The starting design was an antibody Fv directed at a winged helix-turn-helix transcriptional regulator from Enterococcus diestrammenae, or possibly one domain of it. Its heavy-chain loops lay across helical and loop residues of the target, while its light-chain loops met a strand and the adjoining loop. All structures and binding outcomes described here were computed, and none was measured.

Target sequence: MEVLQTQDFTLCPKFEKAFTILGKKWNGLILDVLVEDGPQRFVDLAKKIPDVSDRVLVERLKELAAEGILVKHQNLYSLTDKGIDLENSLISVKQWSEKWITEAECS

Starting design: VH: EVQLQESGPGLVQPSQSLSITCTVSGFSLHYNFVHWVRQSPGKGLEWLGVIYSNGLPEYNAAFISRLSISKDNSKSQVFFKMNSLQTNDTAIYFCVRDDRNSFSFQYWGQGTLVTVSA VL: DVLMTQTPLSLPVSLGDQASISCRSSQTLLDDDGIDYLEWYLQKPGQSPKLLIYKTYLIHSGVPDRFSGSGSGTDFTLKISRVEAADLGVYYCFQSQFPPHTFGGGTKLEIK

Here is the predicted structure of the unmutated complex.
């Protein structure tokens, strides 16, 4: 009897890390605000991101800064080159969502 | 390759306006900031202002009454305008891109000399 | 405005000497995260300034490790362990913590 060998699935550690970052609520919207509206003070970011608490927003900004995706300077948050590249990588995902996700699904 | 190049008038008469165009390549004005710095014998290096990625400027308060910075992302150009020039505005004017990670001035244009003389 | 005071204004050296340049700010440059946004630039005749050191002590890519920066708060130092001919020129400190961003007056490193 020949035993069928199952394929070992190995997740790419880099891609898994990227999904850990992108999979947290608010992170995509934080990136979008910083690309579109440029440098933002915390208060202005908090106003632009609906339903986020200040505590959660502080935590997300610290995590994104620790990942080198954004920086805080002169009390302004802005994207690094790494953050800009990440946002550019999301353009195709945004286009996909505009094509396939309906208004009813956004409730 | 990141490059910035200033193009200005060279000679300006007192009380007139200065216009300089900074043409950039190798990076996007949609994502980056461009600063203006001048260098004069009397005052050395002076930071004049910045235009942010969103098109909003911030000016050195000493110049805010006569300085305007704007850009056209599609042309890869930043525009510097300063009114009411006097002889002590004679300087080399630089456009500068900061590094998005450190905010350091890693990328400078070659500079353009502007002489204010009657 | 934050005043940046450099000393000395001129620093004559022999090749191979150690050189030390001081920069003092009129107020602390330390941000909330413990970072001093203090930079050092070298300008050679006819050229634009070139970055050497950022965040007080981090050496910019391609800058020789004989350059080092130190200090905190209001007092900062640039050191060159063994001066070479390529190191001659005018050194500027610069702060980007408080708008308007401001430069020091410069220190000319020149041969005795």
């Amino acid at each position: 009897m020949e035993v069928l060998q199952t394929q070992d699935f190995t997740l790419c550690p880099k891609f898994e890390k990227a999904f850990t970052i992108l999979g947290k609520k608010w992170n995509g919207l934080i990136l979008d605000v910083l690309v579109e509206d440029g440098p933002q003070r915390f208060v202005d970011l908090a106003k632009k991101i609906p339903d986020v608490s200040d505590r959660v927003l502080v935590e997300r900004l610290k995590e994104l800064a620790a990942e080198g995706i954004l920086v805080k300077h002169q009390n302004l948050y802005s994207l690094t080159d790494k953050g800009i590249d990440l946002e550019n990588s999301l353009i195709s995902v945004k286009q996909w969502s505009e094509k396939w996700i309906t208004e009813a699904e956004c409730s | 390759e990141v490059q910035l190049q200033e193009s200005g008038p060279g000679l300006v008469q007192p009380s007139q306006s200065l216009s300089i165009t900074c043409t950039v390549s190798g990076f996007s004005l949609h994502y980056n900031f461009v600063h203006w710095v001048r260098q004069s014998p009397g005052k050395g290096l002076e930071w004049l202002g910045v235009i942010y990625s969103n098109g909003l400027p911030e000016y050195n308060a000493a110049f805010i009454s006569r300085l305007s910075i704007s850009k056209d992302n599609s042309k890869s150009q930043v525009f510097f305008k300063m009114n009411s020039l006097q002889t002590n505005d004679t300087a080399i004017y630089f456009c500068v891109r900061d590094d998005r990670n450190s905010f350091s001035f890693q990328y400078w244009g070659q500079g353009t000399l502007v002489t204010v003389s009657a | 405005d934050v005043l940046m005071t450099q000393t000395p204004l001129s620093l004559p050296v022999s090749l191979g000497d150690q050189a030390s340049i001081s920069c003092r700010s009129s107020q602390t440059l330390l941000d909330d995260d413990g970072i001093d946004y203090l930079e050092w630039y070298l300008q050679k005749p006819g050229q634009s300034p070139k970055l050497l050191i950022y965040k007080t002590y981090l050496i910019h890519s391609g800058v020789p490790d004989r350059f080092s920066g130190s200090g905190s708060g209001t007092d900062f130092t640039l050191k060159i362990s063994r001066v070479e001919a390529a190191d001659l020129g005018v050194y500027y400190c610069f702060q980007s913590q408080f708008p308007p961003h401001t430069f020091g007056g410069g220190t000319k490193l020149e041969i005795k």

Residues are numbered sequentially along each chain. Heavy-chain Tyr31 rested on target Ile84 and hydrogen-bonded to Asn88, heavy-chain Phe33 and Tyr52 covered target Pro39, and heavy-chain Asn54 lay against target Asp37 and Gly38. In CDR-H3, Arg100 and Asn101 engaged the target from Ser78 to Ile84, and Phe103 met target Val71 and His73. Light-chain Asp32 formed a salt bridge with target Lys72, and light-chain Tyr37, Ser96, Pro99 and His101 gathered around target His73 and Gln74. This design served as the first lead.

For heavy-chain Y31D+N54K, much weaker binding was computed. The mutant could not be placed reliably on the target. Asp31 lacked the ring that had covered target Ile84, and Lys54 replaced an amide bonded to the backbone of target Asp37. Either change could have been responsible.

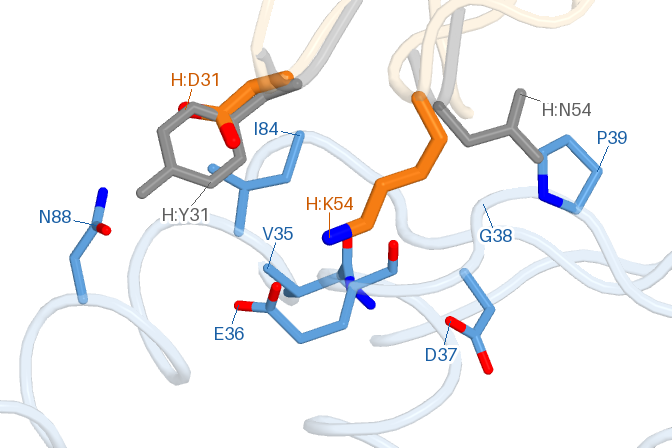
Heavy-chain Y31D+N54K laid onto the earlier pose near target Asp37, Ile84 and Asn88, with old side chains gray, new ones orange and target residues blue. Each close-up shows one of several predicted models, with close polar atoms joined by dashes; the text follows the consensus of the predictions, so the two can differ.

The predicted effect of heavy-chain R97Y plus light-chain Y37D was a large reduction in binding. No dependable pose emerged. Arg97 had made no stable contact with the target, though it may have supported CDR-H3. Light-chain Asp37 put a small carboxylate where a ring had packed against target His73, plausibly a poor exchange.

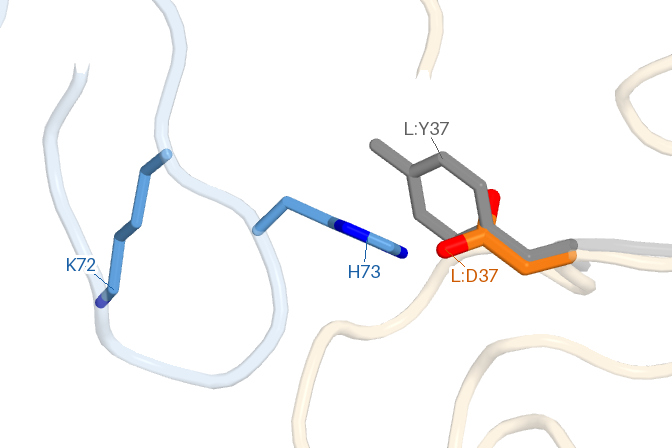
Light-chain Y37D laid onto the earlier pose beside target Lys72 and His73.

Bearing heavy-chain N54G, the binder was predicted to bind more strongly, and this mutant became the current lead. Asn54 had packed against target Asp37 and Gly38 and bonded to the Asp37 backbone, whereas Gly54 only grazed Glu36 through Gly38. The salt bridge from light-chain Asp32 to target Lys72 also disappeared. These losses do not explain the gain, but glycine may have relieved crowding or eased the turn of CDR-H2.

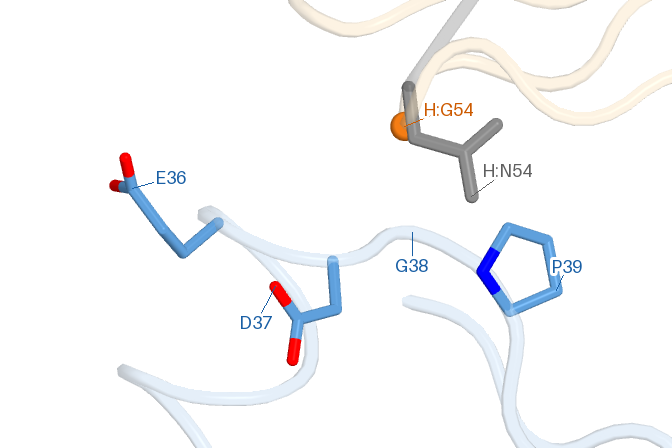
Heavy-chain N54G beside target Glu36, Asp37, Gly38 and Pro39.

Under light-chain S96N, the modelled interface became much weaker. Ser96 had hydrogen-bonded through its backbone to target His73 and Gln74, and the mutant had no well-defined pose. The larger amide may have disturbed that close approach in this lead.

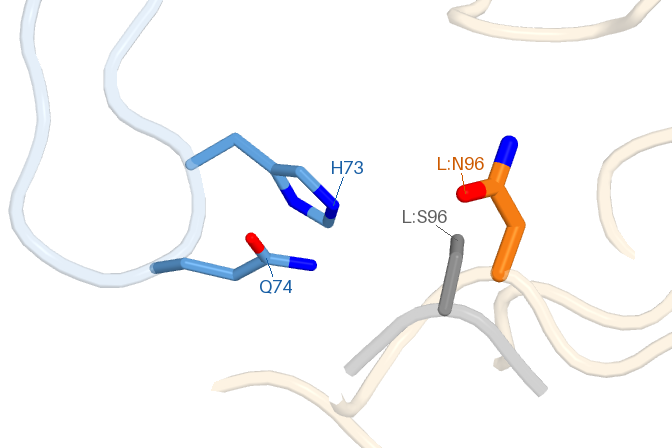
Light-chain S96N beside target His73 and Gln74.

With heavy-chain Y52H, predicted affinity fell sharply. Tyr52 had packed against target Pro39 and Leu76, and the mutant's position was uncertain. The smaller, more polar imidazole probably covered this nonpolar patch less well.

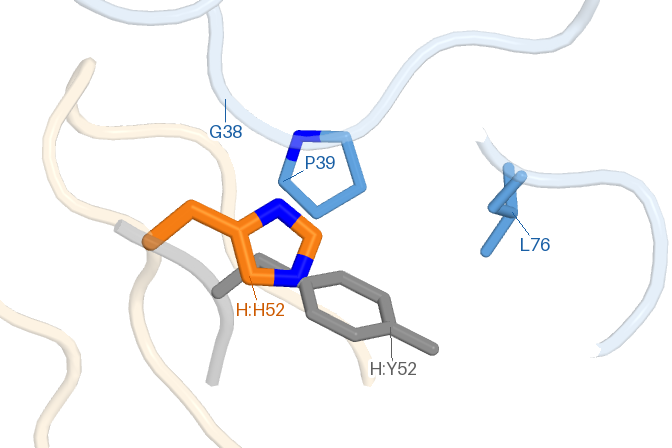
Heavy-chain Y52H beside target Gly38, Pro39 and Leu76.

With heavy-chain H30R plus light-chain Y37W introduced, computed affinity rose, and both changes entered the current lead. His30 had only brushed target Val35, but Arg30 formed a salt bridge with Glu36. Light-chain Trp37 kept the packing on target His73 with a broader ring. Light-chain Ser96 gained a hydrogen bond to His73, while light-chain Pro99 lost its packing on target Gln74. Both changes were chemically plausible contributors, and neither was tested alone.

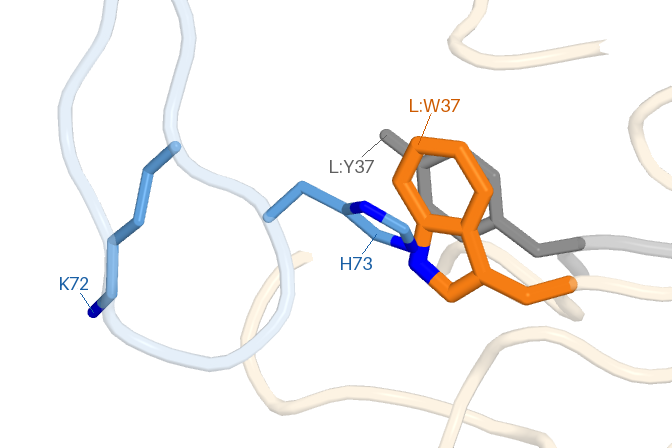
Light-chain Y37W beside target Lys72 and His73.

For heavy-chain F33N+L56M, essentially unaltered binding was computed, and the lead was retained. Asn33 gave up most of the phenyl ring's contact with target Pro39, and neither residue at position 56 engaged the target steadily. Heavy-chain Arg100 traded hydrogen bonds to target Ser78 and Leu79 for a salt bridge with Asp81. Heavy-chain Tyr52 and Asn101 gained packing on target Leu76 and Asp81, respectively, which may have offset the lost ring.

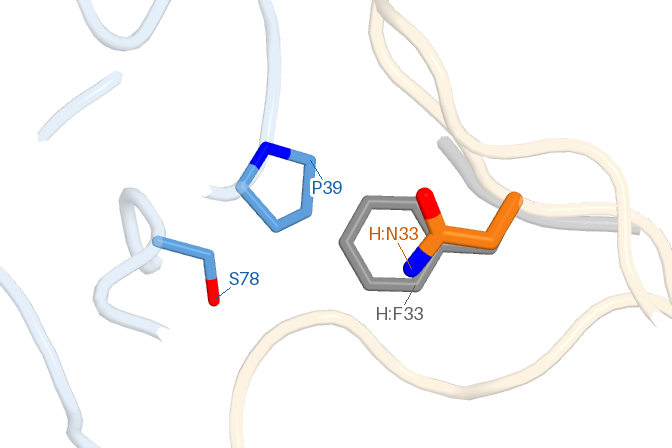
Heavy-chain F33N near target Pro39 and Ser78.

The predicted effect of heavy-chain G54R plus light-chain F98W was a steep reduction in binding. Where glycine had made little contact, Arg54 packed against target Glu36 and Asp37, formed salt bridges with both and bonded to the Glu36 backbone. Light-chain Trp98, like Phe98, only skimmed target Gln74. The contacts looked favorable and do not account for the result, although added bulk at either site may have carried a cost.

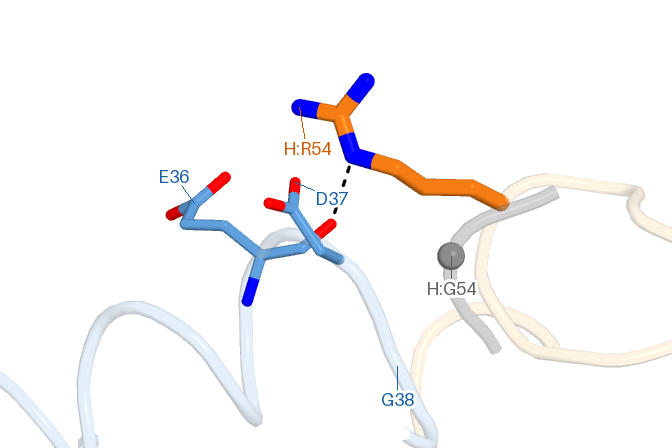
Heavy-chain G54R beside target Glu36, Asp37 and Gly38.

Bearing heavy-chain D99G, the binder was predicted to bind far less strongly. Asp99 had sat near target Asp81, so its removal might have relieved repulsion. However, Gly99 made no lasting contact, and heavy-chain Asn101 lost a hydrogen bond to Asp81. The aspartate may have held CDR-H3 in a shape that flexible glycine could not maintain.

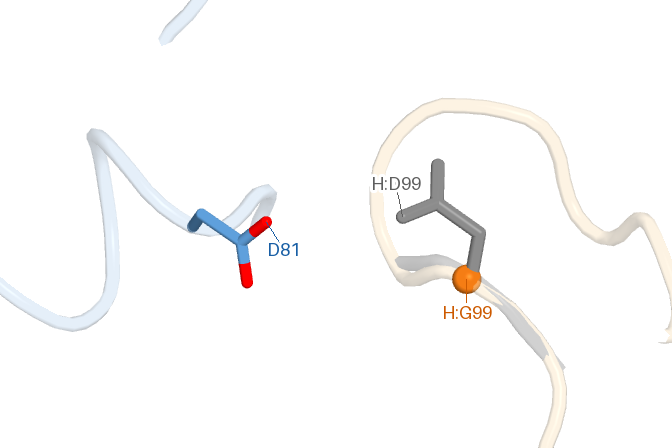
Heavy-chain D99G near target Asp81.

Under heavy-chain R30L+G54P, the modelled interface became weaker. Leu30 could not replace the salt bridge to target Glu36 and had no steady partner. Pro54 packed against target Asp37 and Gly38 more than glycine had, but proline also restricts the backbone. The lost charge pair, a stiffer turn or both could explain the decline.

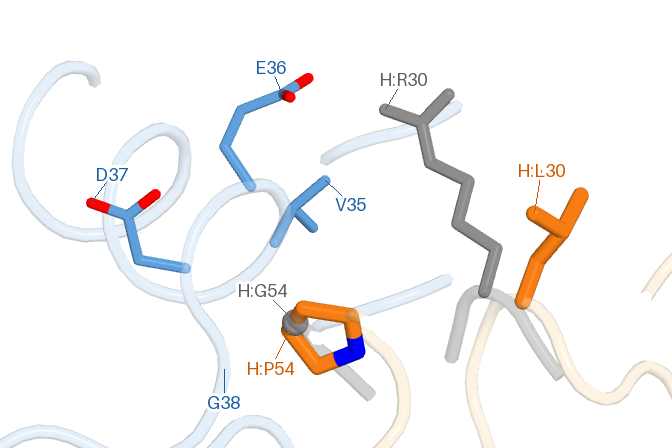
Heavy-chain R30L+G54P beside target Val35, Glu36, Asp37 and Gly38.

With heavy-chain Y31K plus light-chain S96R, predicted affinity dropped heavily. The mutant had no reliable placement. Tyr31 had packed against target Val35, Ile84 and Asn88 and hydrogen-bonded to Asn88, a role poorly suited to a flexible, charged lysine. Arginine was also much larger than the serine bonded to target His73 and Gln74. The two effects could not be separated.

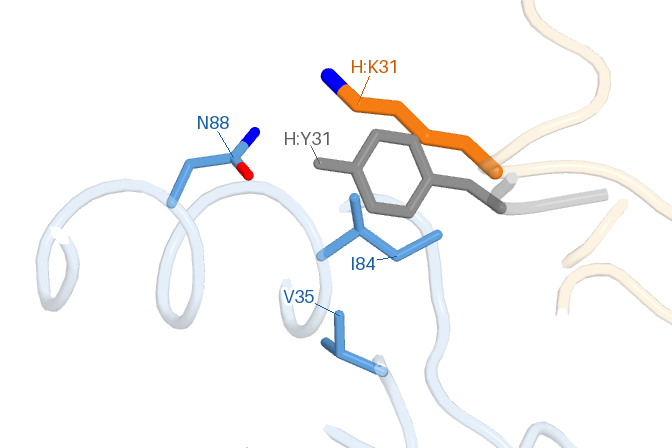
Heavy-chain Y31K beside target Val35, Ile84 and Asn88.

With heavy-chain E58D plus light-chain Q97T introduced, computed affinity rose, and this mutant became the current lead. Position 58 had no consistent target contact before or after, and position 97 remained at the fringe of target Gln74. Elsewhere, heavy-chain Tyr52 gained packing on target Leu76, heavy-chain Asn101 on Asp81 and light-chain Pro99 on Gln74, while light-chain His101 lost its hydrogen bond to Gln74. The benefit was probably indirect, through small adjustments of the loops.

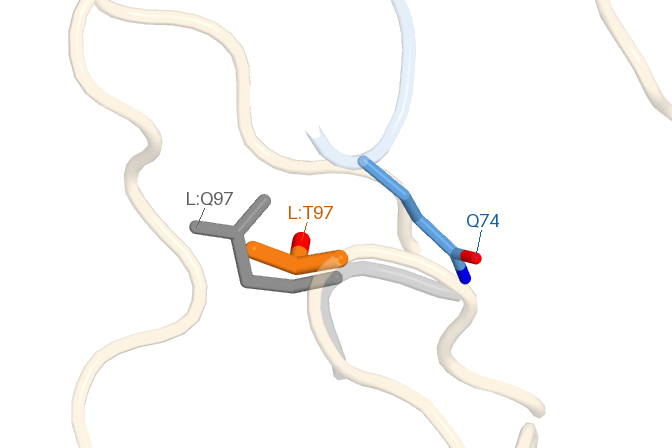
Light-chain Q97T beside target Gln74.

For heavy-chain F33N plus light-chain S96N, about the same binding was computed, so the lead stood. Asn33 again had little contact with target Pro39. Light-chain Asn96 kept only the backbone hydrogen bond to target His73, but light-chain His101 gained packing and a hydrogen bond with target Gln74. Heavy-chain Arg100 exchanged its bond to target Ser78 for a salt bridge with Asp81. Since S96N had been very damaging in an earlier lead, its cost appeared to depend on the surrounding residues.

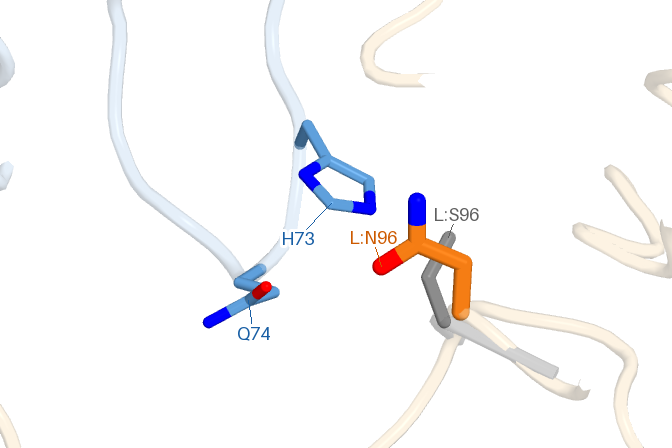
Light-chain S96N beside target His73 and Gln74.

The predicted effect of heavy-chain S53D plus light-chain W37S was a large reduction in binding. Asp53, like serine, stayed marginal to target Gly38 and Pro39, but it brought negative charge toward an acidic stretch. Light-chain Ser37 scarcely reached target His73, which tryptophan had covered. Heavy-chain Tyr52 lost its packing on target Leu76, and heavy-chain Asn101 lost packing and a hydrogen bond with target Asp81. New contacts with target Val35, Gln74 and Thr80 apparently did not compensate.

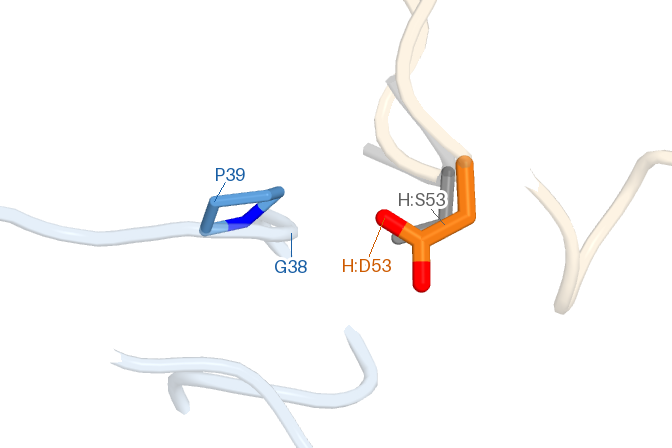
Heavy-chain S53D beside target Gly38 and Pro39.

Bearing heavy-chain F103M, the binder was predicted to bind with roughly unchanged strength, and the change was not adopted. Methionine packed against target Val71 and His73 as phenylalanine had, although heavy-chain Tyr52 lost its packing on target Leu76. This site seemed to accept nonpolar bulk without requiring a ring.

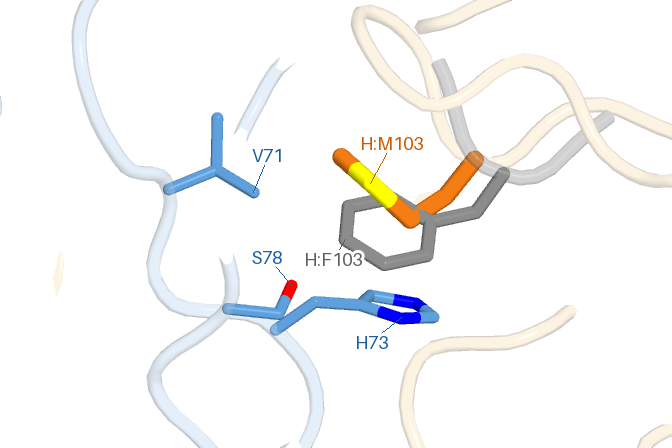
Heavy-chain F103M beside target Val71, His73 and Ser78.

Under heavy-chain F33Q+R100M, the modelled interface became weaker. Gln33 retained little contact with target Pro39. Arg100 had bonded to target Ser78 and packed against Thr80 and Ile84, whereas Met100 met this region only loosely. Heavy-chain Phe103 gained packing on target Ser78, and light-chain His101 a hydrogen bond to Gln74. Because mutants with asparagine at position 33 had been tolerated, the loss of arginine was the likelier cause, though it was not isolated.

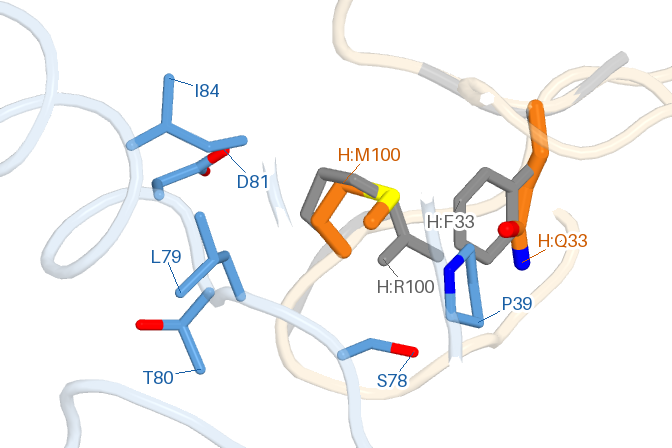
Heavy-chain F33Q+R100M near target Pro39, Ser78, Thr80, Asp81 and Ile84.

The best design overall carried heavy-chain H30R+N54G+E58D and light-chain Y37W+Q97T. It was predicted to bind far better than the starting design, with a confidently modelled interface in which light-chain Asp33 formed a salt bridge with target Lys72.

Final design: VH: EVQLQESGPGLVQPSQSLSITCTVSGFSLRYNFVHWVRQSPGKGLEWLGVIYSGGLPDYNAAFISRLSISKDNSKSQVFFKMNSLQTNDTAIYFCVRDDRNSFSFQYWGQGTLVTVSA VL: DVLMTQTPLSLPVSLGDQASISCRSSQTLLDDDGIDWLEWYLQKPGQSPKLLIYKTYLIHSGVPDRFSGSGSGTDFTLKISRVEAADLGVYYCFQSTFPPHTFGGGTKLEIK

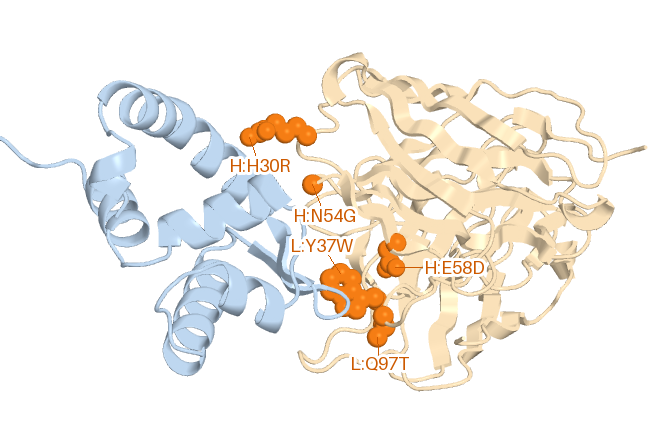
The final complex, with the target pale blue, the binder pale orange and side chains that differ from the start shown as orange spheres.

For this target, the predictions favored aromatic side chains at heavy-chain position 31 against target Val35, Ile84 and Asn88, at heavy-chain position 52 against Pro39 and Leu76, and at light-chain position 37 against His73. They also favored arginine at heavy-chain position 30 facing target Glu36 and at heavy-chain position 100 along Ser78, Thr80 and Ile84. Of these preferences, only Tyr52 rested on a single change. Glycine suited heavy-chain position 54, and heavy-chain Asp99 was worth keeping despite its like-charged target neighbor, perhaps to position heavy-chain Asn101 on Asp81. Serine was the safest choice at light-chain position 96 beside target His73 and Gln74. Heavy-chain position 103 accepted phenylalanine or methionine, and the ring at heavy-chain position 33 appeared dispensable.

The predictions disfavored mutants that put small or charged residues in place of the rings at heavy-chain position 31 or light-chain position 37, or histidine at heavy-chain position 52. They also disfavored those with lysine, arginine or proline at heavy-chain position 54, even where these added contacts with the target's acidic edge.